Recognition of a PadR N-terminal domain by a helical minibinder

The target is a transcription regulator PadR N-terminal domain-containing protein from Pseudomonadota. Its sequence is: MPPATDKMPESRRTQMYKGVLELALMRLLQEGAQYGLKILDGLREEAGLELSEGTLYPLLHRLEKSGLIKSEWRHEAEASHPRKYYGLTAAGATELKAQGDIWLEMTERLNAFLKRGN

The site spans helices, strands and nearby loops, and faces a three-helix minibinder of 64 residues with this starting sequence: DIEDLDKLEDKFFDLVEKHFDDGSEEVNRWYKIFSFITENSAPDEIIKLLKELIDLLAEAIEKQ

This is the structural model for those sequences.
Amino acid sequence: MPPATDKMPESRRTQMYKGVLELALMRLLQEGAQYGLKILDGLREEAGLELSEGTLYPLLHRLEKSGLIKSEWRHEAEASHPRKYYGLTAAGATELKAQGDIWLEMTERLNAFLKRGN
Amino acid sequence: DIEDLDKLEDKFFDLVEKHFDDGSEEVNRWYKIFSFITENSAPDEIIKLLKELIDLLAEAIEKQ
Repeated sequence: MPPATDKMPESRRTQMYKGVLELALMRLLQEGAQYGLKILDGLREEAGLELSEGTLYPLLHRLEKSGLIKSEWRHEAEASHPRKYYGLTAAGATELKAQGDIWLEMTERLNAFLKRGN
Repeated sequence: DIEDLDKLEDKFFDLVEKHFDDGSEEVNRWYKIFSFITENSAPDEIIKLLKELIDLLAEAIEKQ
């Protein structure tokens, strides 16, 4: 069944993955600061999460306003212009560990529960 | 100026969040333009193009 085309509701998949997106994003940034389009590629390649720009950039903005990530403009060698890089802050690293520990325990228990009787 | 860029970005994000539904195709199109500007433009052009983008966004909001 295709995702809902109704203008209002988020798809079932997107709704269920809201917490996963934040966790996965912070986890990706734990490996190093990256710019937005590279983050999109990384989430797809490393976590199998395919996001649109319309999902990623508001998430980045909210995390930065919350102090969990920080951005800076960088000019990499070979680049014709600077790019905005996002990196995990110390507060972000603490939050990543806290959320990650809860997520791993929660999903282990929930998976066992959901598989009962199969 | 870096502070000017941050202000323009904050204004763009605030306008989109306030006036459009999260996850809509229209929001995706606005952020595609935003990302194209910020990922592919020279520093002086980024400020100029973001101002123009915000003007277009404000016009679109008024037409709602």

On the target, the helical part of the site includes G36, L37, E53, G54, Y57, P58 and H61. The strands supply W73, R83, K84 and Y86, and the loops add S52, S80, H81 and P82. All structures and binding outcomes described here come from computation, not experiment.

Each mutant is compared with the parent sequence, the best design up to that point. Target residues are identified as such, and all others belong to the binder.

1. The pair E9->Q and S35->F is predicted to be damaging. In helix 1, glutamine replaces the salt bridge to target K84 with a neutral hydrogen bond. In helix 2, F35 lies against target Y57 as serine did, but that tyrosine loses its packing with F34 and its hydrogen bond with E39. The lost charge pair or crowding by the new ring could be responsible.

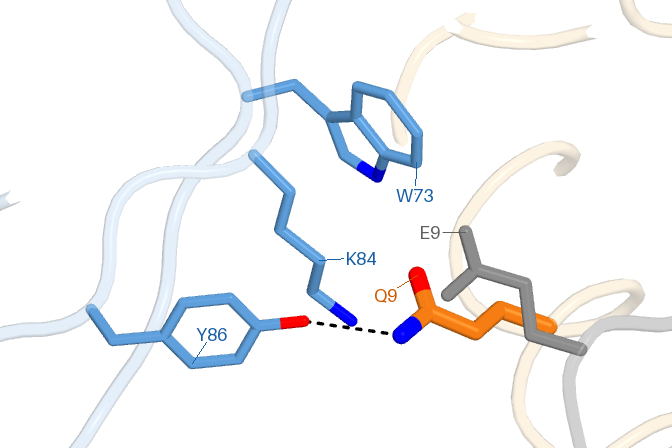
E9->Q beside target W73, K84 and Y86, with the old side chain gray, the new one orange and target residues blue. The close-ups each come from a single predicted structure, whose polar contacts are dashed; the description keeps to bonds found in a majority of the models.

2. With I2->P and F13->L, the binder is predicted to bind more weakly. In the parent sequence, I2 in the N-terminal loop rests on target W73, while F13 in helix 1 meets target Y57 and H61. The mutant cannot be placed reliably on the target, so loss of this nonpolar packing is only a plausible explanation.

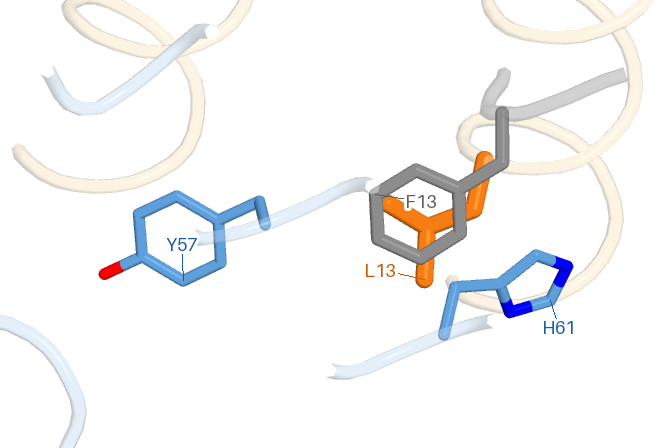
F13->L with target Y57 and H61.

3. Combining D6->N with T38->L is predicted to be advantageous. Position 6 in helix 1 gives up its faint contacts with target W73 and K84. In helix 2, T38 only grazes target W73, whereas leucine also brushes target P82 and Y86, and nearby S35 gains a hydrogen bond to target Y57. A larger nonpolar side chain may suit these rings, although the two effects cannot be separated. Both substitutions are carried forward.

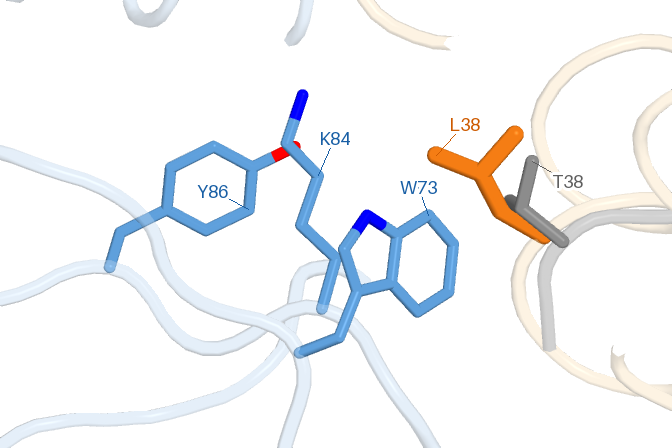
T38->L with target W73, K84 and Y86.

4. The mutant carrying E9->R and E39->W is far less likely to bind, by the model. Both glutamates form salt bridges in the parent sequence, E9 with target K84 and E39 with target R83. From helix 2, E39 also engages target G36, L37 and H81. No dependable arrangement emerges for the mutant, but removing both acidic partners probably spoils the match to the basic residues of the target's strands.

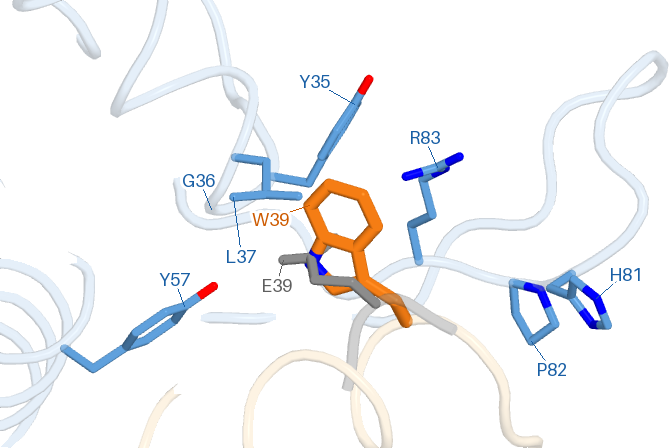
E39->W among target G36, L37, Y57, H81 and R83.

5. E25->M with K32->N, both in helix 2, is predicted to be damaging. Methionine reaches target M8, where glutamate had no stable partner, but asparagine keeps little of the lysine's contact with target E53. The peripheral gain seems not to repay the loss of a long, positive side chain beside an acid.

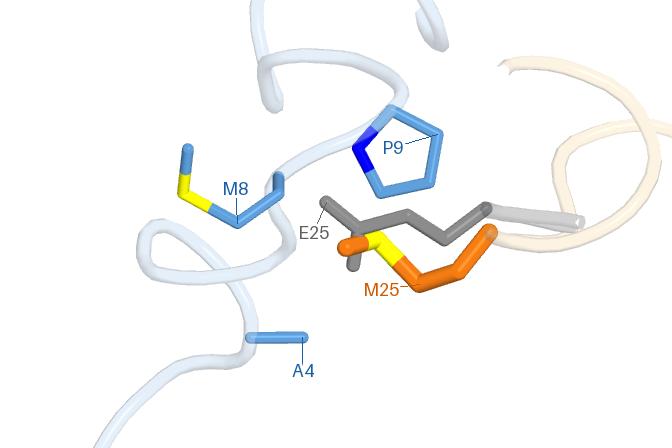
E25->M near target A4, M8 and P9.

6. With E9->Y alone, the binder is predicted to bind more tightly. The salt bridge to target K84 gives way to packing against that lysine and a hydrogen bond to target Y86, while N6 gains a hydrogen bond to target W73. A lysine offers a hydrocarbon stem as well as a charge, and tyrosine appears to use that surface while reaching a further polar partner. Y9 joins the parent sequence.

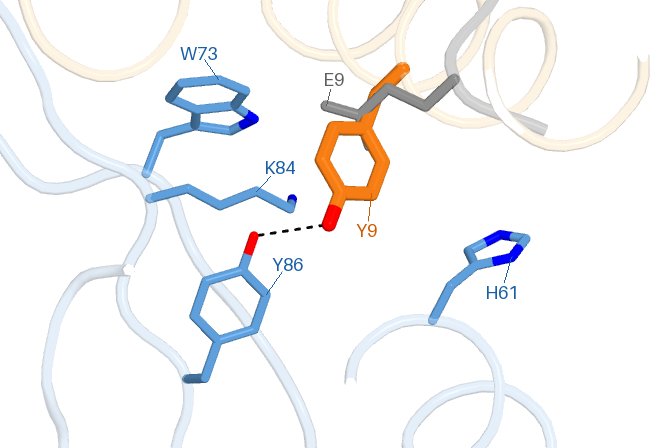
E9->Y with target H61, W73, K84 and Y86.

7. The helix 1 substitutions D10->H and E17->Y are predicted to be severely damaging. Both original acids lie at the fringe of the interface, D10 skimming target H61 and E17 skimming target P58 and H61. The mutant's placement is uncertain, and such light contacts do not explain so large an effect.

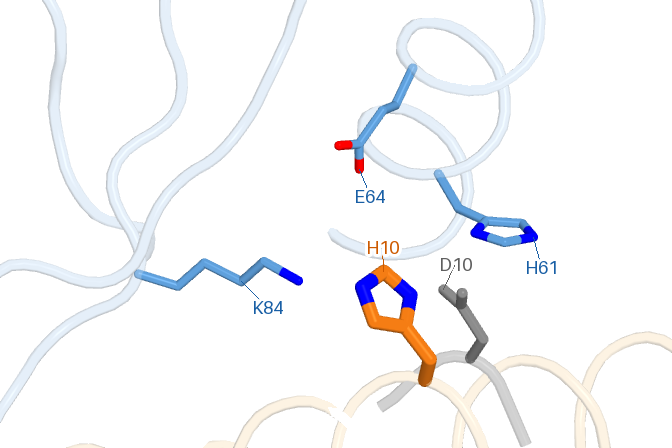
D10->H near target H61, E64 and K84.

8. I2->Y together with N40->Y makes the design more likely to bind, by the model. Y2 takes over the packing on target W73, and Y40 in helix 2 adds a light touch on target L37 to the existing one on target H81. Its neighbour E39 gains packing with target G36 and a backbone hydrogen bond to target R83. The benefit may come from contact between aromatic rings or from a better seated E39. Both tyrosines are retained.

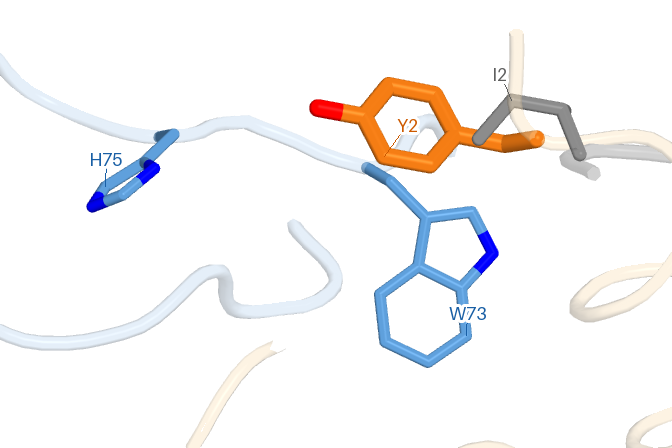
I2->Y beside target W73 and H75.

9. The L5->I, F34->L mutant is predicted to bind more weakly. Position 5 in helix 1 still lies on target W73, but L34 in helix 2 hardly reaches target Y57, which phenylalanine packed against. Target E53 also loses its salt bridge with K32 and its packing with S35. New helix 1 contacts with target P58 and H61 apparently fail to offset a looser helix 2.

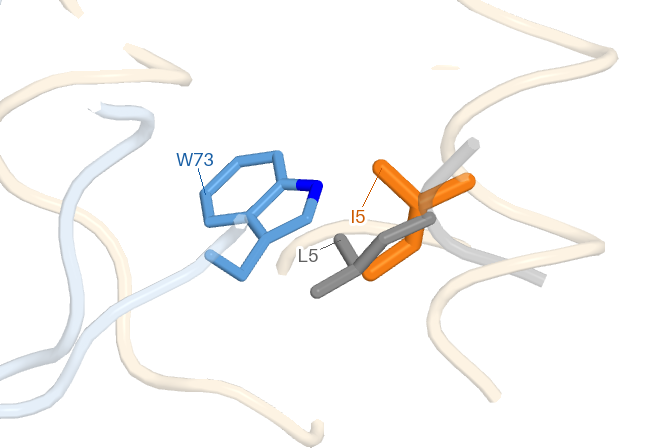
L5->I beside target W73.

10. Introducing F13->W and L38->W is predicted to be strongly damaging. In the current parent sequence, both positions pack against target Y57, and neither tryptophan does so. W13 meets target P58 and H61, while W38 meets target W73 and K84. The hydrogen bonds from S35 to target Y57 and from E39 to the backbone of target L37 also disappear, suggesting that the larger rings disturb the seating of helix 2.

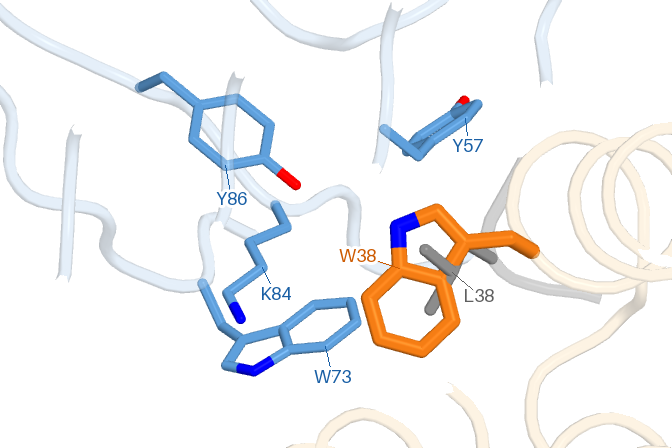
L38->W with target Y57, W73, K84 and Y86.

11. With K32->V and L38->A, the design is predicted to bind much more weakly. Valine still touches target E53 but cannot form the lysine's salt bridge. Alanine leaves target Y57 and W73, merely grazing target H81 and P82, and the hydrogen bonds of Y9 and S35 are lost. Polar contacts gained with target H61 and R62 seem a poor exchange for central packing and a charge pair.

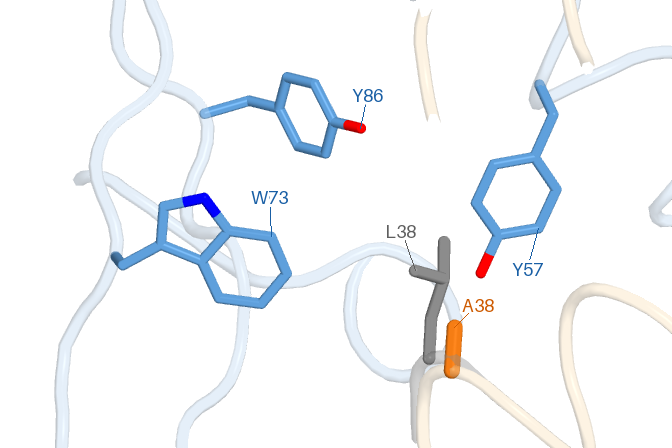
L38->A with target Y57, W73 and Y86.

12. K32->R alone is predicted to be tolerated, with binding about unchanged. Arginine preserves the salt bridge to target E53, although the packing there lapses, as does the backbone hydrogen bond between E39 and target H81. Either positive side chain appears adequate, and the parent sequence keeps lysine.

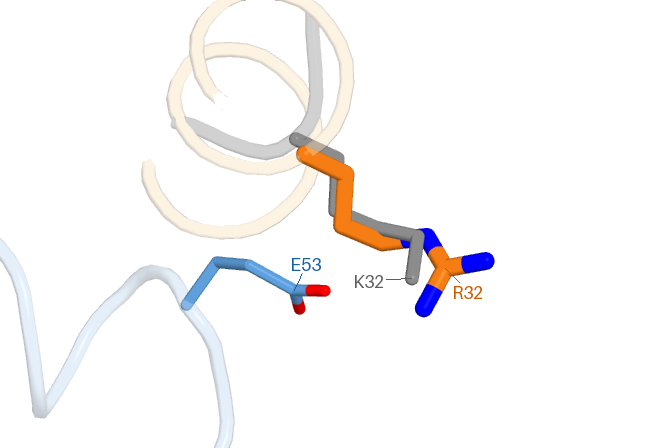
K32->R beside target E53.

13. Pairing N28->E with K32->R is predicted to be advantageous. Like asparagine, E28 in helix 2 hydrogen-bonds to target S52 and the backbone of target G54, but it brings a like charge near target E53, which R32 now scarcely contacts. Since K32->R alone changes little, the gain probably depends on E28, at least in the company of arginine. A carboxylate may accept stronger hydrogen bonds, though the contacts show no clear cause. Both substitutions enter the parent sequence.

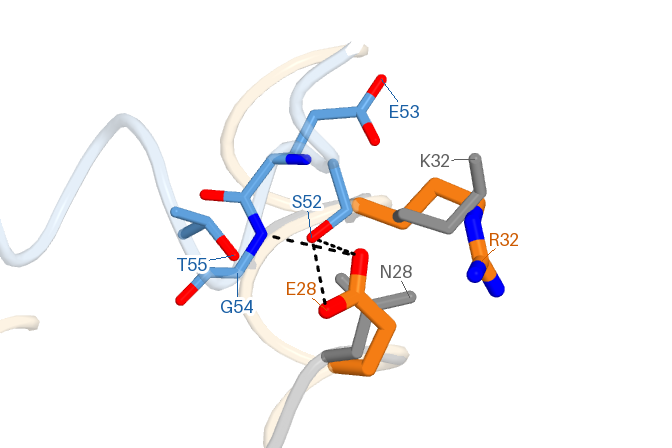
N28->E and K32->R with target S52, E53, G54 and T55.

14. Y2->F and F13->N leave the design less likely to bind, by the model. F2 keeps the contact with target W73 but loses target P82. N13 keeps target H61 but loses target Y57, which also loses its hydrogen bond with S35. Helix 1 gains polar contacts with target H61, K65 and K84, yet these apparently cannot replace the ring packing.

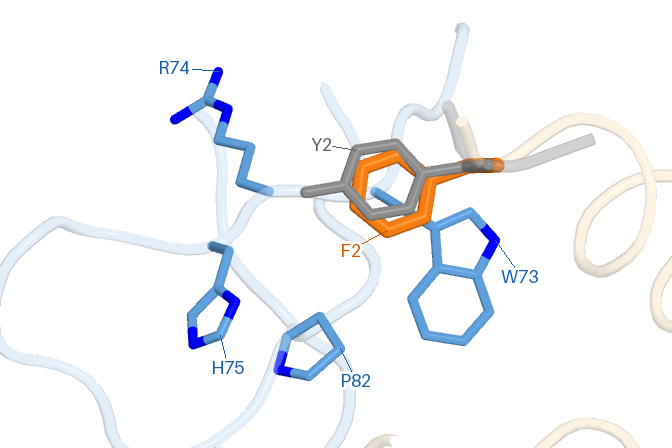
Y2->F with target W73, R74, H75 and P82.

15. The combination of Y31->A and Y40->N is predicted to be highly damaging. From helix 2, Y31 spreads across target E53, G54, Y57 and P58, whereas alanine reaches only the first of these. S35 and L38 also lose contacts with target Y57. Position 40 gives up just a faint touch on target L37, so removal of the Y31 ring is the likelier cause, though it is not isolated.

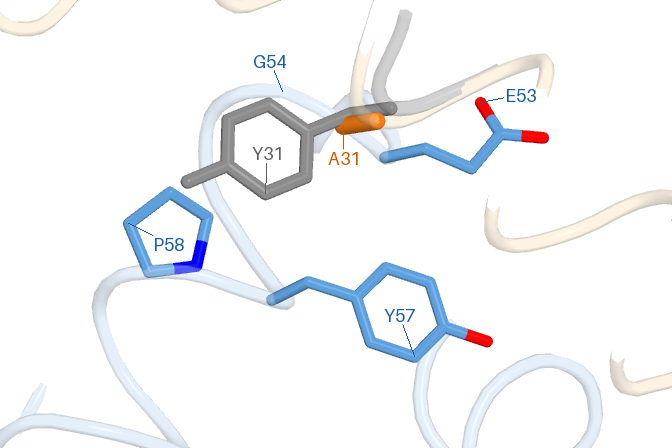
Y31->A with target E53, G54, Y57 and P58.

16. The mutant with Y2->K and E28->Q is predicted to bind far more weakly. Lysine only brushes target W73, where tyrosine covered target W73 and P82, and Y9, L38 and E39 also lose contacts. Glutamine keeps the hydrogen bonds at position 28 and removes the like charge beside target E53. The contacts therefore point toward position 2, but the lost carboxylate may matter too.

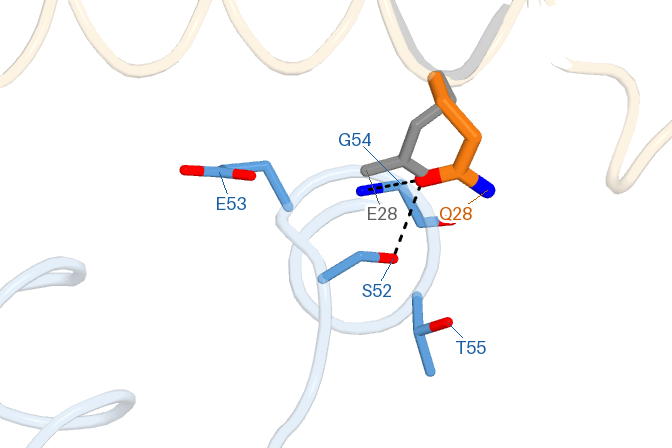
E28->Q with target S52, E53, G54 and T55.

17. Y2->F with S41->N is predicted to be damaging. F2 again misses target P82. In the loop after helix 2, S41 packs against target H81 and shares a backbone hydrogen bond with it, while asparagine only skims target H81 and P82. L38 loses its backbone hydrogen bond to the same histidine. Either substitution may loosen the hold on this target loop.

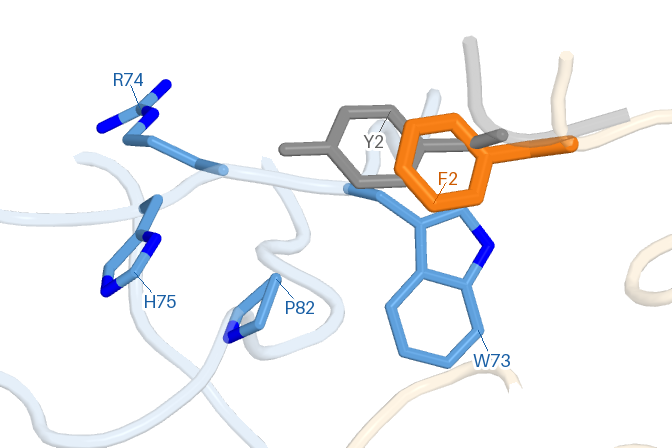
Y2->F beside target W73, R74, H75 and P82.

18. With Y9->F and F34->E, the design is much less likely to bind, by the model. Lacking a hydroxyl, F9 loses the hydrogen bond to target Y86 and the packing on target K84 and Y86, keeping only target W73. E34 makes little contact with target Y57, which also loses its packing with F13 and its hydrogen bond with S35. The missing hydroxyl and a charge in a nonpolar position could each contribute.

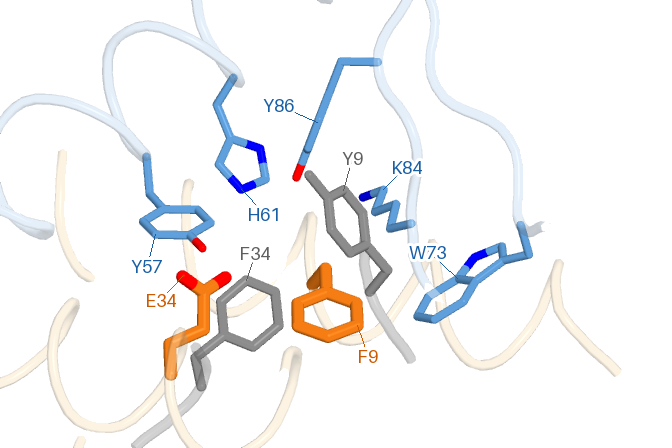
Y9->F and F34->E with target Y57, H61, W73, K84 and Y86.

The best design is mutant 13, which carries I2->Y, D6->N, E9->Y, N28->E, K32->R, T38->L and N40->Y. Its interface is modelled with confidence, and it is predicted to bind far more tightly than the starting design. Its sequence is: DYEDLNKLYDKFFDLVEKHFDDGSEEVERWYRIFSFILEYSAPDEIIKLLKELIDLLAEAIEKQ

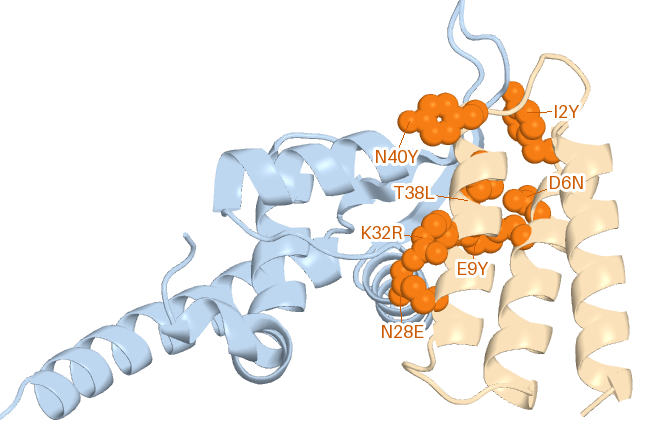
The final complex, with the target pale blue, the binder pale orange and side chains that differ from the start as orange spheres.

The predictions favor a binder that surrounds two aromatic residues, target Y57 and W73. The first is met by aromatic rings at positions 13, 31 and 34 and a small hydrogen-bonding serine at 35. The second is met by Y2, L5, Y9 and I46, with a hydrogen bond from N6. A medium-sized nonpolar residue at 38 bridges the two. Tyrosine at 9, reaching target K84 and Y86, has the clearest individual support, while most other preferences are inferred from paired substitutions.

Around this core, the predictions favor glutamate at 39 for target R83 and the nearby backbone, glutamate at 28 for target S52 and G54, a positive side chain at 32, and serine at 41 against target H81. They disfavor mutants that shrink the rings around target Y57, put tryptophan or alanine at 38, add bulk at 35 or 39, or replace the tyrosines at 2 and 9. Replacing the fringe acids at 10 and 17 together is also disfavored, and new contacts at the rim are not expected to make up for lost packing at the centre.